The target is a DUF3783 domain-containing protein from Bacillota.

Target sequence: MSFKMILAVNFTPDRLKQLKLLGMLTKAQVKSVAETEMNKSVGTLLGLSEEEIAEIKSMKTESNQTAVHEQIEEDSSLEPVTKEAIILCGFDNSSVNLLLNSIRRSRLKNVPLKAMLTPSNISWTIQIILQELAKEHEYFHKNK

Starting minibinder sequence: SEELEKRFEKLVERFRKKEAPRAKLLGEIYHFFKDNKDEMSEELRNRVKAFLMENAVFIPDFN

All structures and outcomes here are computed predictions, with nothing measured in the lab.

The first variant makes the binder substitutions G27W and V57I. In the starting design, our initial reference, G27 in helix 2 grazes target Y139 and F140, while loop residue V57 rests against target W124, L133 and E136. The variant is expected to be a weaker binder and is dropped. I57 gains a backbone hydrogen bond with target M116, and W27 covers target Y139, F140 and N143. However, binder H31 loses its hydrogen bonds to that patch, possibly displaced by the tryptophan.

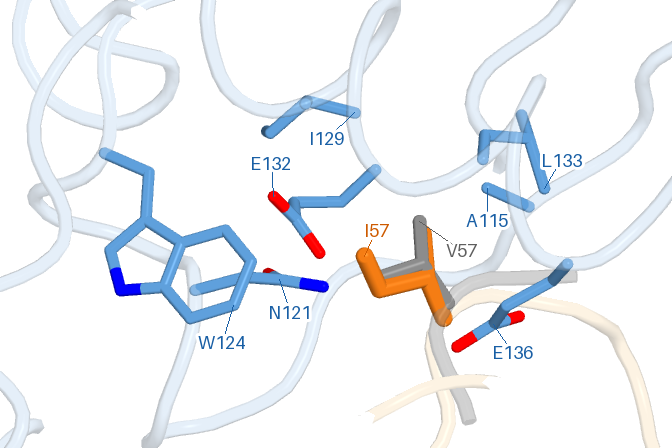
V57I near target W124, L133 and E136, with the old side chain gray, the new one orange and target residues blue. Here and below, any dashes link polar atoms that lie close in one sampled model; only those that persist from model to model count as bonds in the text.

H31L and A56N replace a histidine bonded to the backbone of target Y139 and F140, and a loop alanine that brushes target E136 and F140. A much weaker binder is expected. No reliable bound arrangement emerges, so any explanation is tentative, but leucine's side chain cannot reproduce histidine's hydrogen bonds.

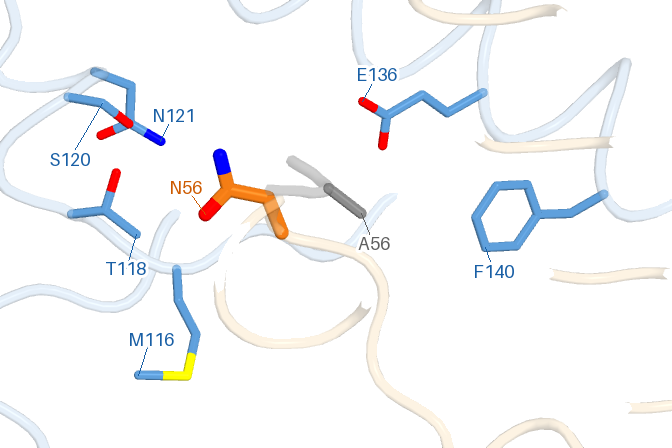
A56N laid onto the earlier design's pose, near target M116, N121, E136 and F140.

A20G and A56V change a loop residue with no lasting target contact and that same alanine beside target F140. This variant is expected to be a stronger binder and becomes the reference. V56 settles against F140, and binder F51 meets target S63. Valine's extra nonpolar surface plausibly suits the aromatic ring, although glycine's flexibility may also contribute.

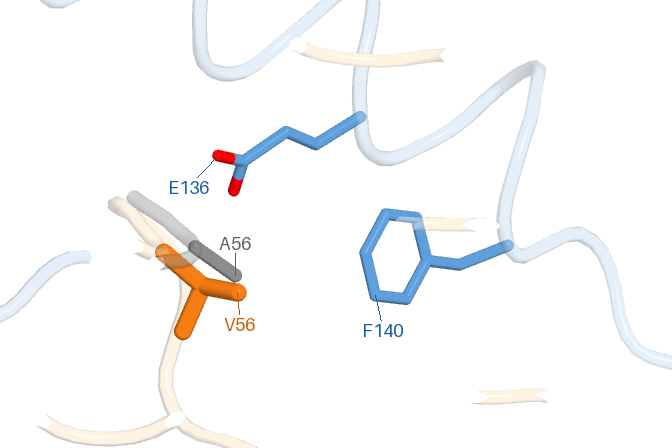
A56V beside target E136 and F140.

F58W and I59F alter neighboring loop residues. F58 contacts target E136 and F140, while I59 nestles among target L88, V96, L100, A115 and M116 and pairs its backbone with target K114. The expected result is a weaker binder, so the reference stands. W58 reaches target L133 and H141, but F59 loses L100 and the K114 hydrogen bond, suggesting that a ring fits this hydrophobic pocket poorly.

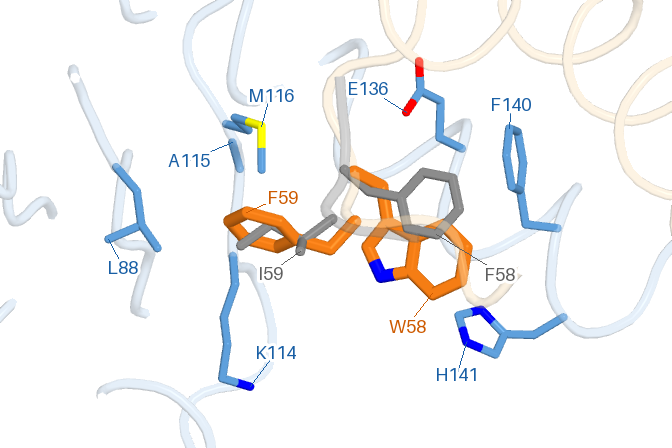
I59F and F58W among target L88, K114, M116 and F140.

Next come K18S, at a loop position without a steady partner, and A23S, where helix 2 lies against target K135, E136 and Y139. The pair is expected to make a weaker binder and is set aside. S18 only skims target V68, and S23 keeps alanine's neighbors, so the contacts do not explain the decline.

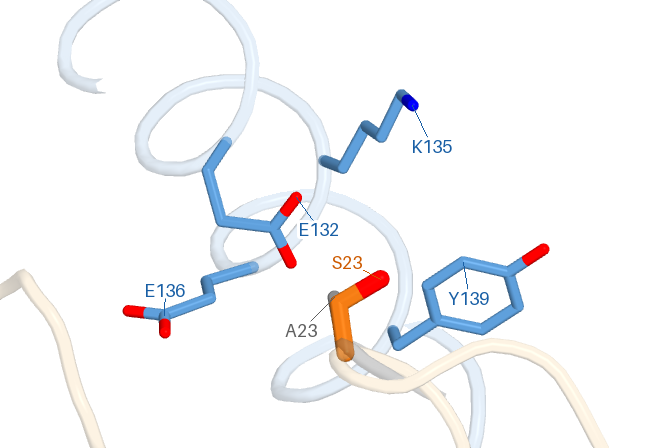
A23S beside target K135, E136 and Y139.

K18G changes the same free lysine, together with V57L. In the reference, V57 touches target W124, L133 and E136, and its backbone bonds to target M116 and E136. This variant is expected to be about as strong a binder, and is not adopted. L57 keeps those bonds and adds target N121, I129 and E132. Binder R22 forms salt bridges with target E132 and E136, while binder F51 leaves target S63. Extra contacts need not improve predicted binding.

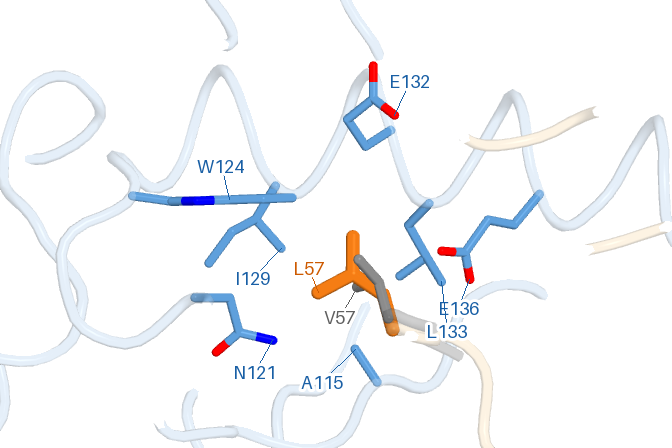
V57L among target N121, W124, I129 and L133.

V57L is then paired with L26I, at a helix 2 leucine touching target F140. Here a weaker binder is expected, and neither substitution is kept. L57 and binder R22 gain much the same partners as before, but I26 trades F140 for target E136. Losing that nonpolar contact may be the cost, or isoleucine may suit the helix less well.

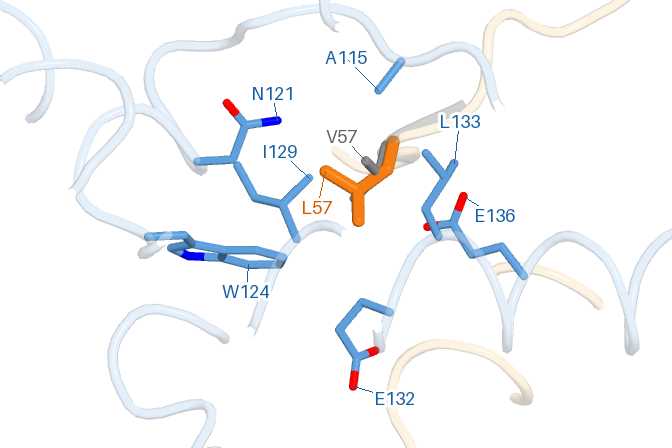
V57L near target W124, E132, L133 and E136.

K24R and Y30W substitute helix 2 residues that lean on target Y139 and F140, respectively. Together they are expected to give a stronger binder, which becomes the reference. Both keep their partners, while binder F51 loses target S63. Arginine's flat charged group and tryptophan's broad ring could each cover an aromatic neighbor better, but their effects are not separated.

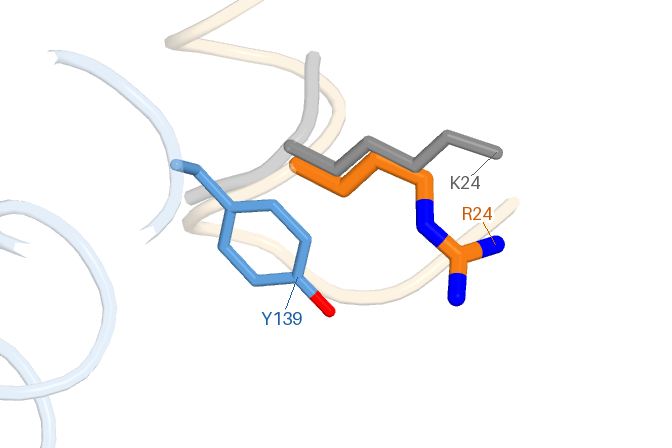
K24R beside target Y139.

V57P and I59Y replace the loop residues whose backbones pair with target M116 and K114. The variant is expected to be a far weaker binder and is discarded. Its placement on the target is uncertain. Proline lacks a backbone hydrogen to donate, and tyrosine would bring a bulky, polar-tipped ring into a hydrophobic pocket, so either could unseat the loop.

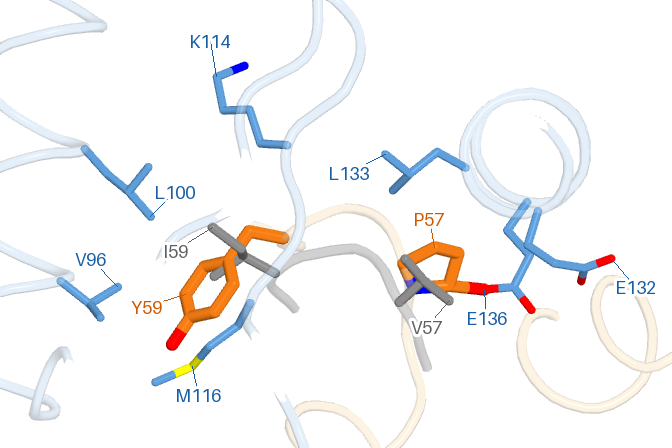
V57P and I59Y with target V96, L100, K114, M116 and L133.

A23L changes the alanine against target K135, E136 and Y139, while F51L changes a helix 3 residue that grazes target N64. Expected to be a much weaker binder, this variant is also dropped. L23 loses E136, L51 has no steady partner, and binder R22, H31 and E54 lose contacts with target W124, Y139 and S120, respectively. A larger residue at 23 may wedge the helix away.

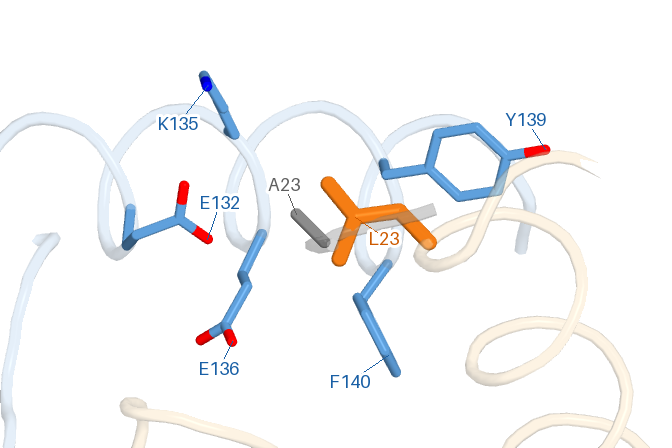
A23L near target K135, E136 and Y139.

W30Y restores the original tyrosine beside target F140, and F58E puts an acid where phenylalanine touches target E136 and F140. A stronger binder is expected, and both substitutions enter the reference. E58 keeps its backbone bond to E136, lies against target L133, H137 and F140, and hydrogen bonds to H137's side chain and backbone. Y30 still meets F140, binder L26 leaves it, and binder I59 gains target V96. The carboxylate's polar partnership is a plausible reason, though the reversion may contribute.

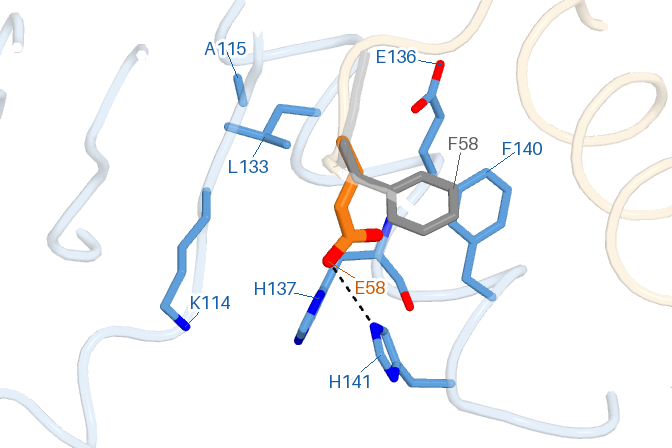
F58E among target L133, E136, H137 and F140.

E54A and V57R replace a helix 3 residue whose backbone bonds to target S120, and the valine against target W124 and L133. This is expected to be a far weaker binder, leaving the reference unchanged. The binder shifts, and A54 only brushes target T66 and A67. R57 forms salt bridges with target E70 and E132 but loses L133 and the backbone bond with target M116. Binder E58 loses a hydrogen bond to target H137 and approaches the like-charged target E136. The salt bridges apparently cannot repay this disruption.

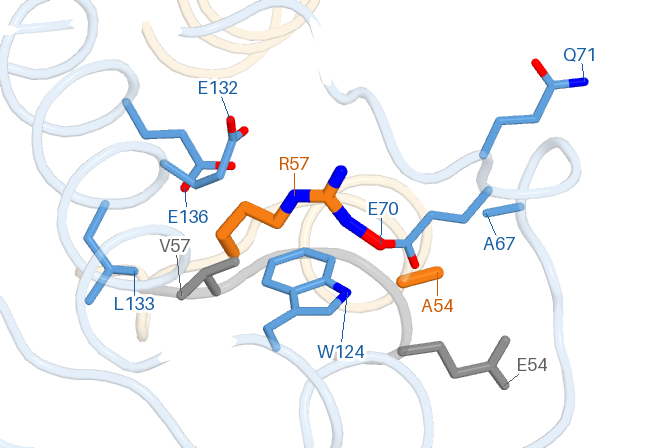
V57R and E54A near target A67, E70, W124 and E132.

K18V and R22N change the unengaged loop lysine and a helix 2 arginine resting on target W124. The expectation is a much weaker binder, so neither is retained. Neither new residue holds a target contact, binder E54 loses its bond to target S120, and binder I59 loses target L100. Asparagine is probably too short to reach W124.

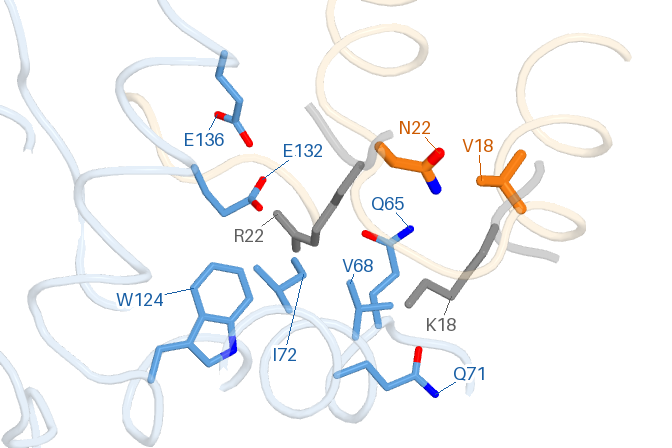
R22N and K18V with target V68, Q71, W124 and E132.

R22Y replaces that arginine on target W124, while V56A reverts the valine on target F140. The variant is expected to be a weaker binder and is not kept. Y22 instead meets target V68, Q71 and E132, and A56 makes only glancing contact with F140. Both substitutions give up packing against an aromatic residue, so either could be responsible.

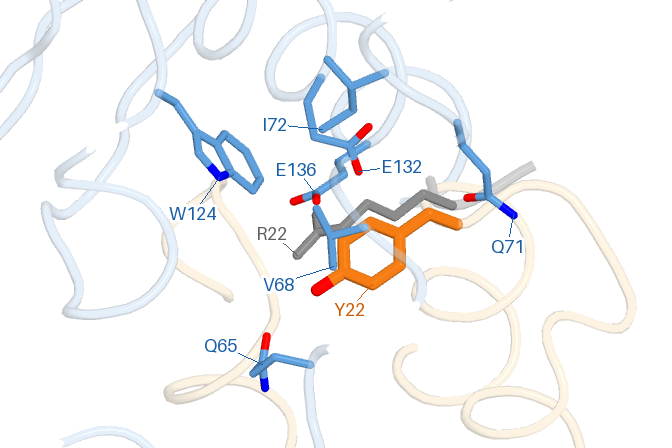
R22Y near target V68, Q71, W124 and E132.

R24Y and V56H put rings at positions touching target Y139 and F140, respectively. A far weaker binder is expected, and the reference holds. Y24 stays on Y139, but H56 leaves F140 and merely skims target M116, T118, N121 and E136. Histidine may be too large or polar for valine's place.

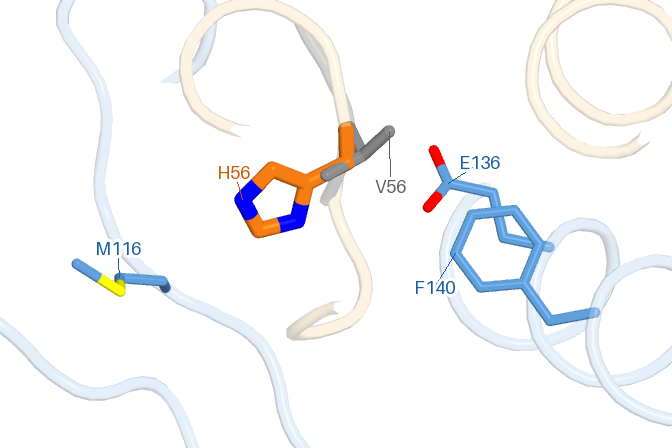
V56H beside target M116, E136 and F140.

R24E reverses the charge beside target Y139, and V57L lengthens the side chain against target W124 and L133. This combination is expected to be a weaker binder and is set aside. E24 still touches Y139 and L57 again broadens its contacts, but binder E58 no longer packs against target L133 and H137. Since V57L appeared earlier in a neutral variant, the charge reversal is a suspect, though leucine might also disturb E58.

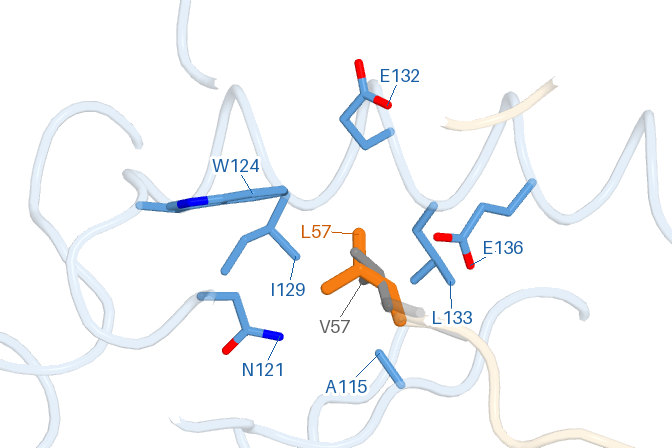
V57L among target W124, I129, L133 and E136.

R24M and G27L replace the arginine on target Y139 and the glycine lying just off target Y139 and F140. The variant is expected to be a much weaker binder and is dropped. M24 keeps Y139 and L27 contacts both rings, but binder H31 loses its hold on them. The same loss accompanied G27W, suggesting that bulk at 27 crowds out the histidine.

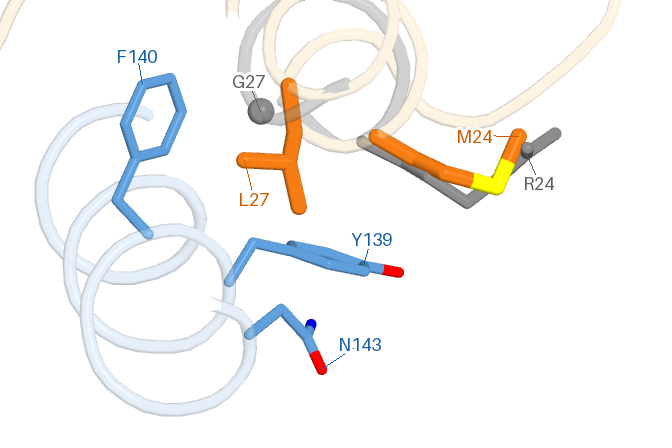
G27L and R24M near target Y139, F140 and N143.

The best design carries A20G, K24R, A56V and F58E. It has a confidently modelled interface and is expected to be a far stronger binder than the start.

Final sequence: SEELEKRFEKLVERFRKKEGPRARLLGEIYHFFKDNKDEMSEELRNRVKAFLMENVVEIPDFN

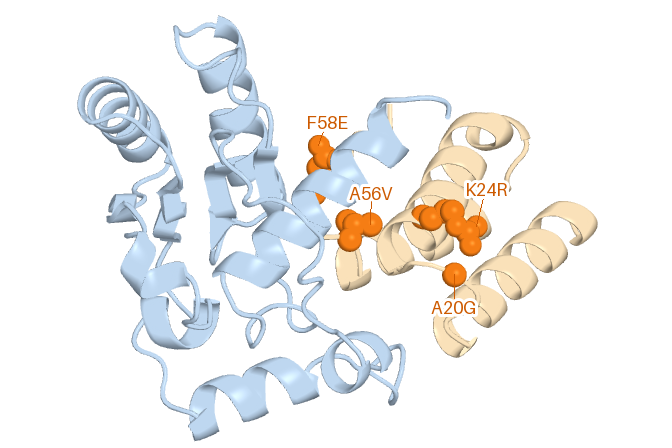
The whole final complex, with the target pale blue, the binder pale orange and side chains that differ from the start as orange spheres.

The predictions favor a binder loop at positions 56 to 59 that pairs its backbone with target K114 and M116 and presents compact, branched hydrophobic side chains. V56 sits on target F140, V57 against target W124 and L133, and I59 in the pocket lined by target L88, V96 and L100. At 58, they favor a glutamate that can hydrogen bond to target H137.

Along binder helix 2, they favor long arginines at 22 and 24 against target W124 and Y139, small residues at 23 and 27, an aromatic at 30, and H31 free to reach the backbone of target Y139. Because substitutions came in pairs, individual warnings remain inferences, but the predictions argue against bulk at 23 or 27, polar residues at 56, proline or arginine at 57, and aromatic rings at 59.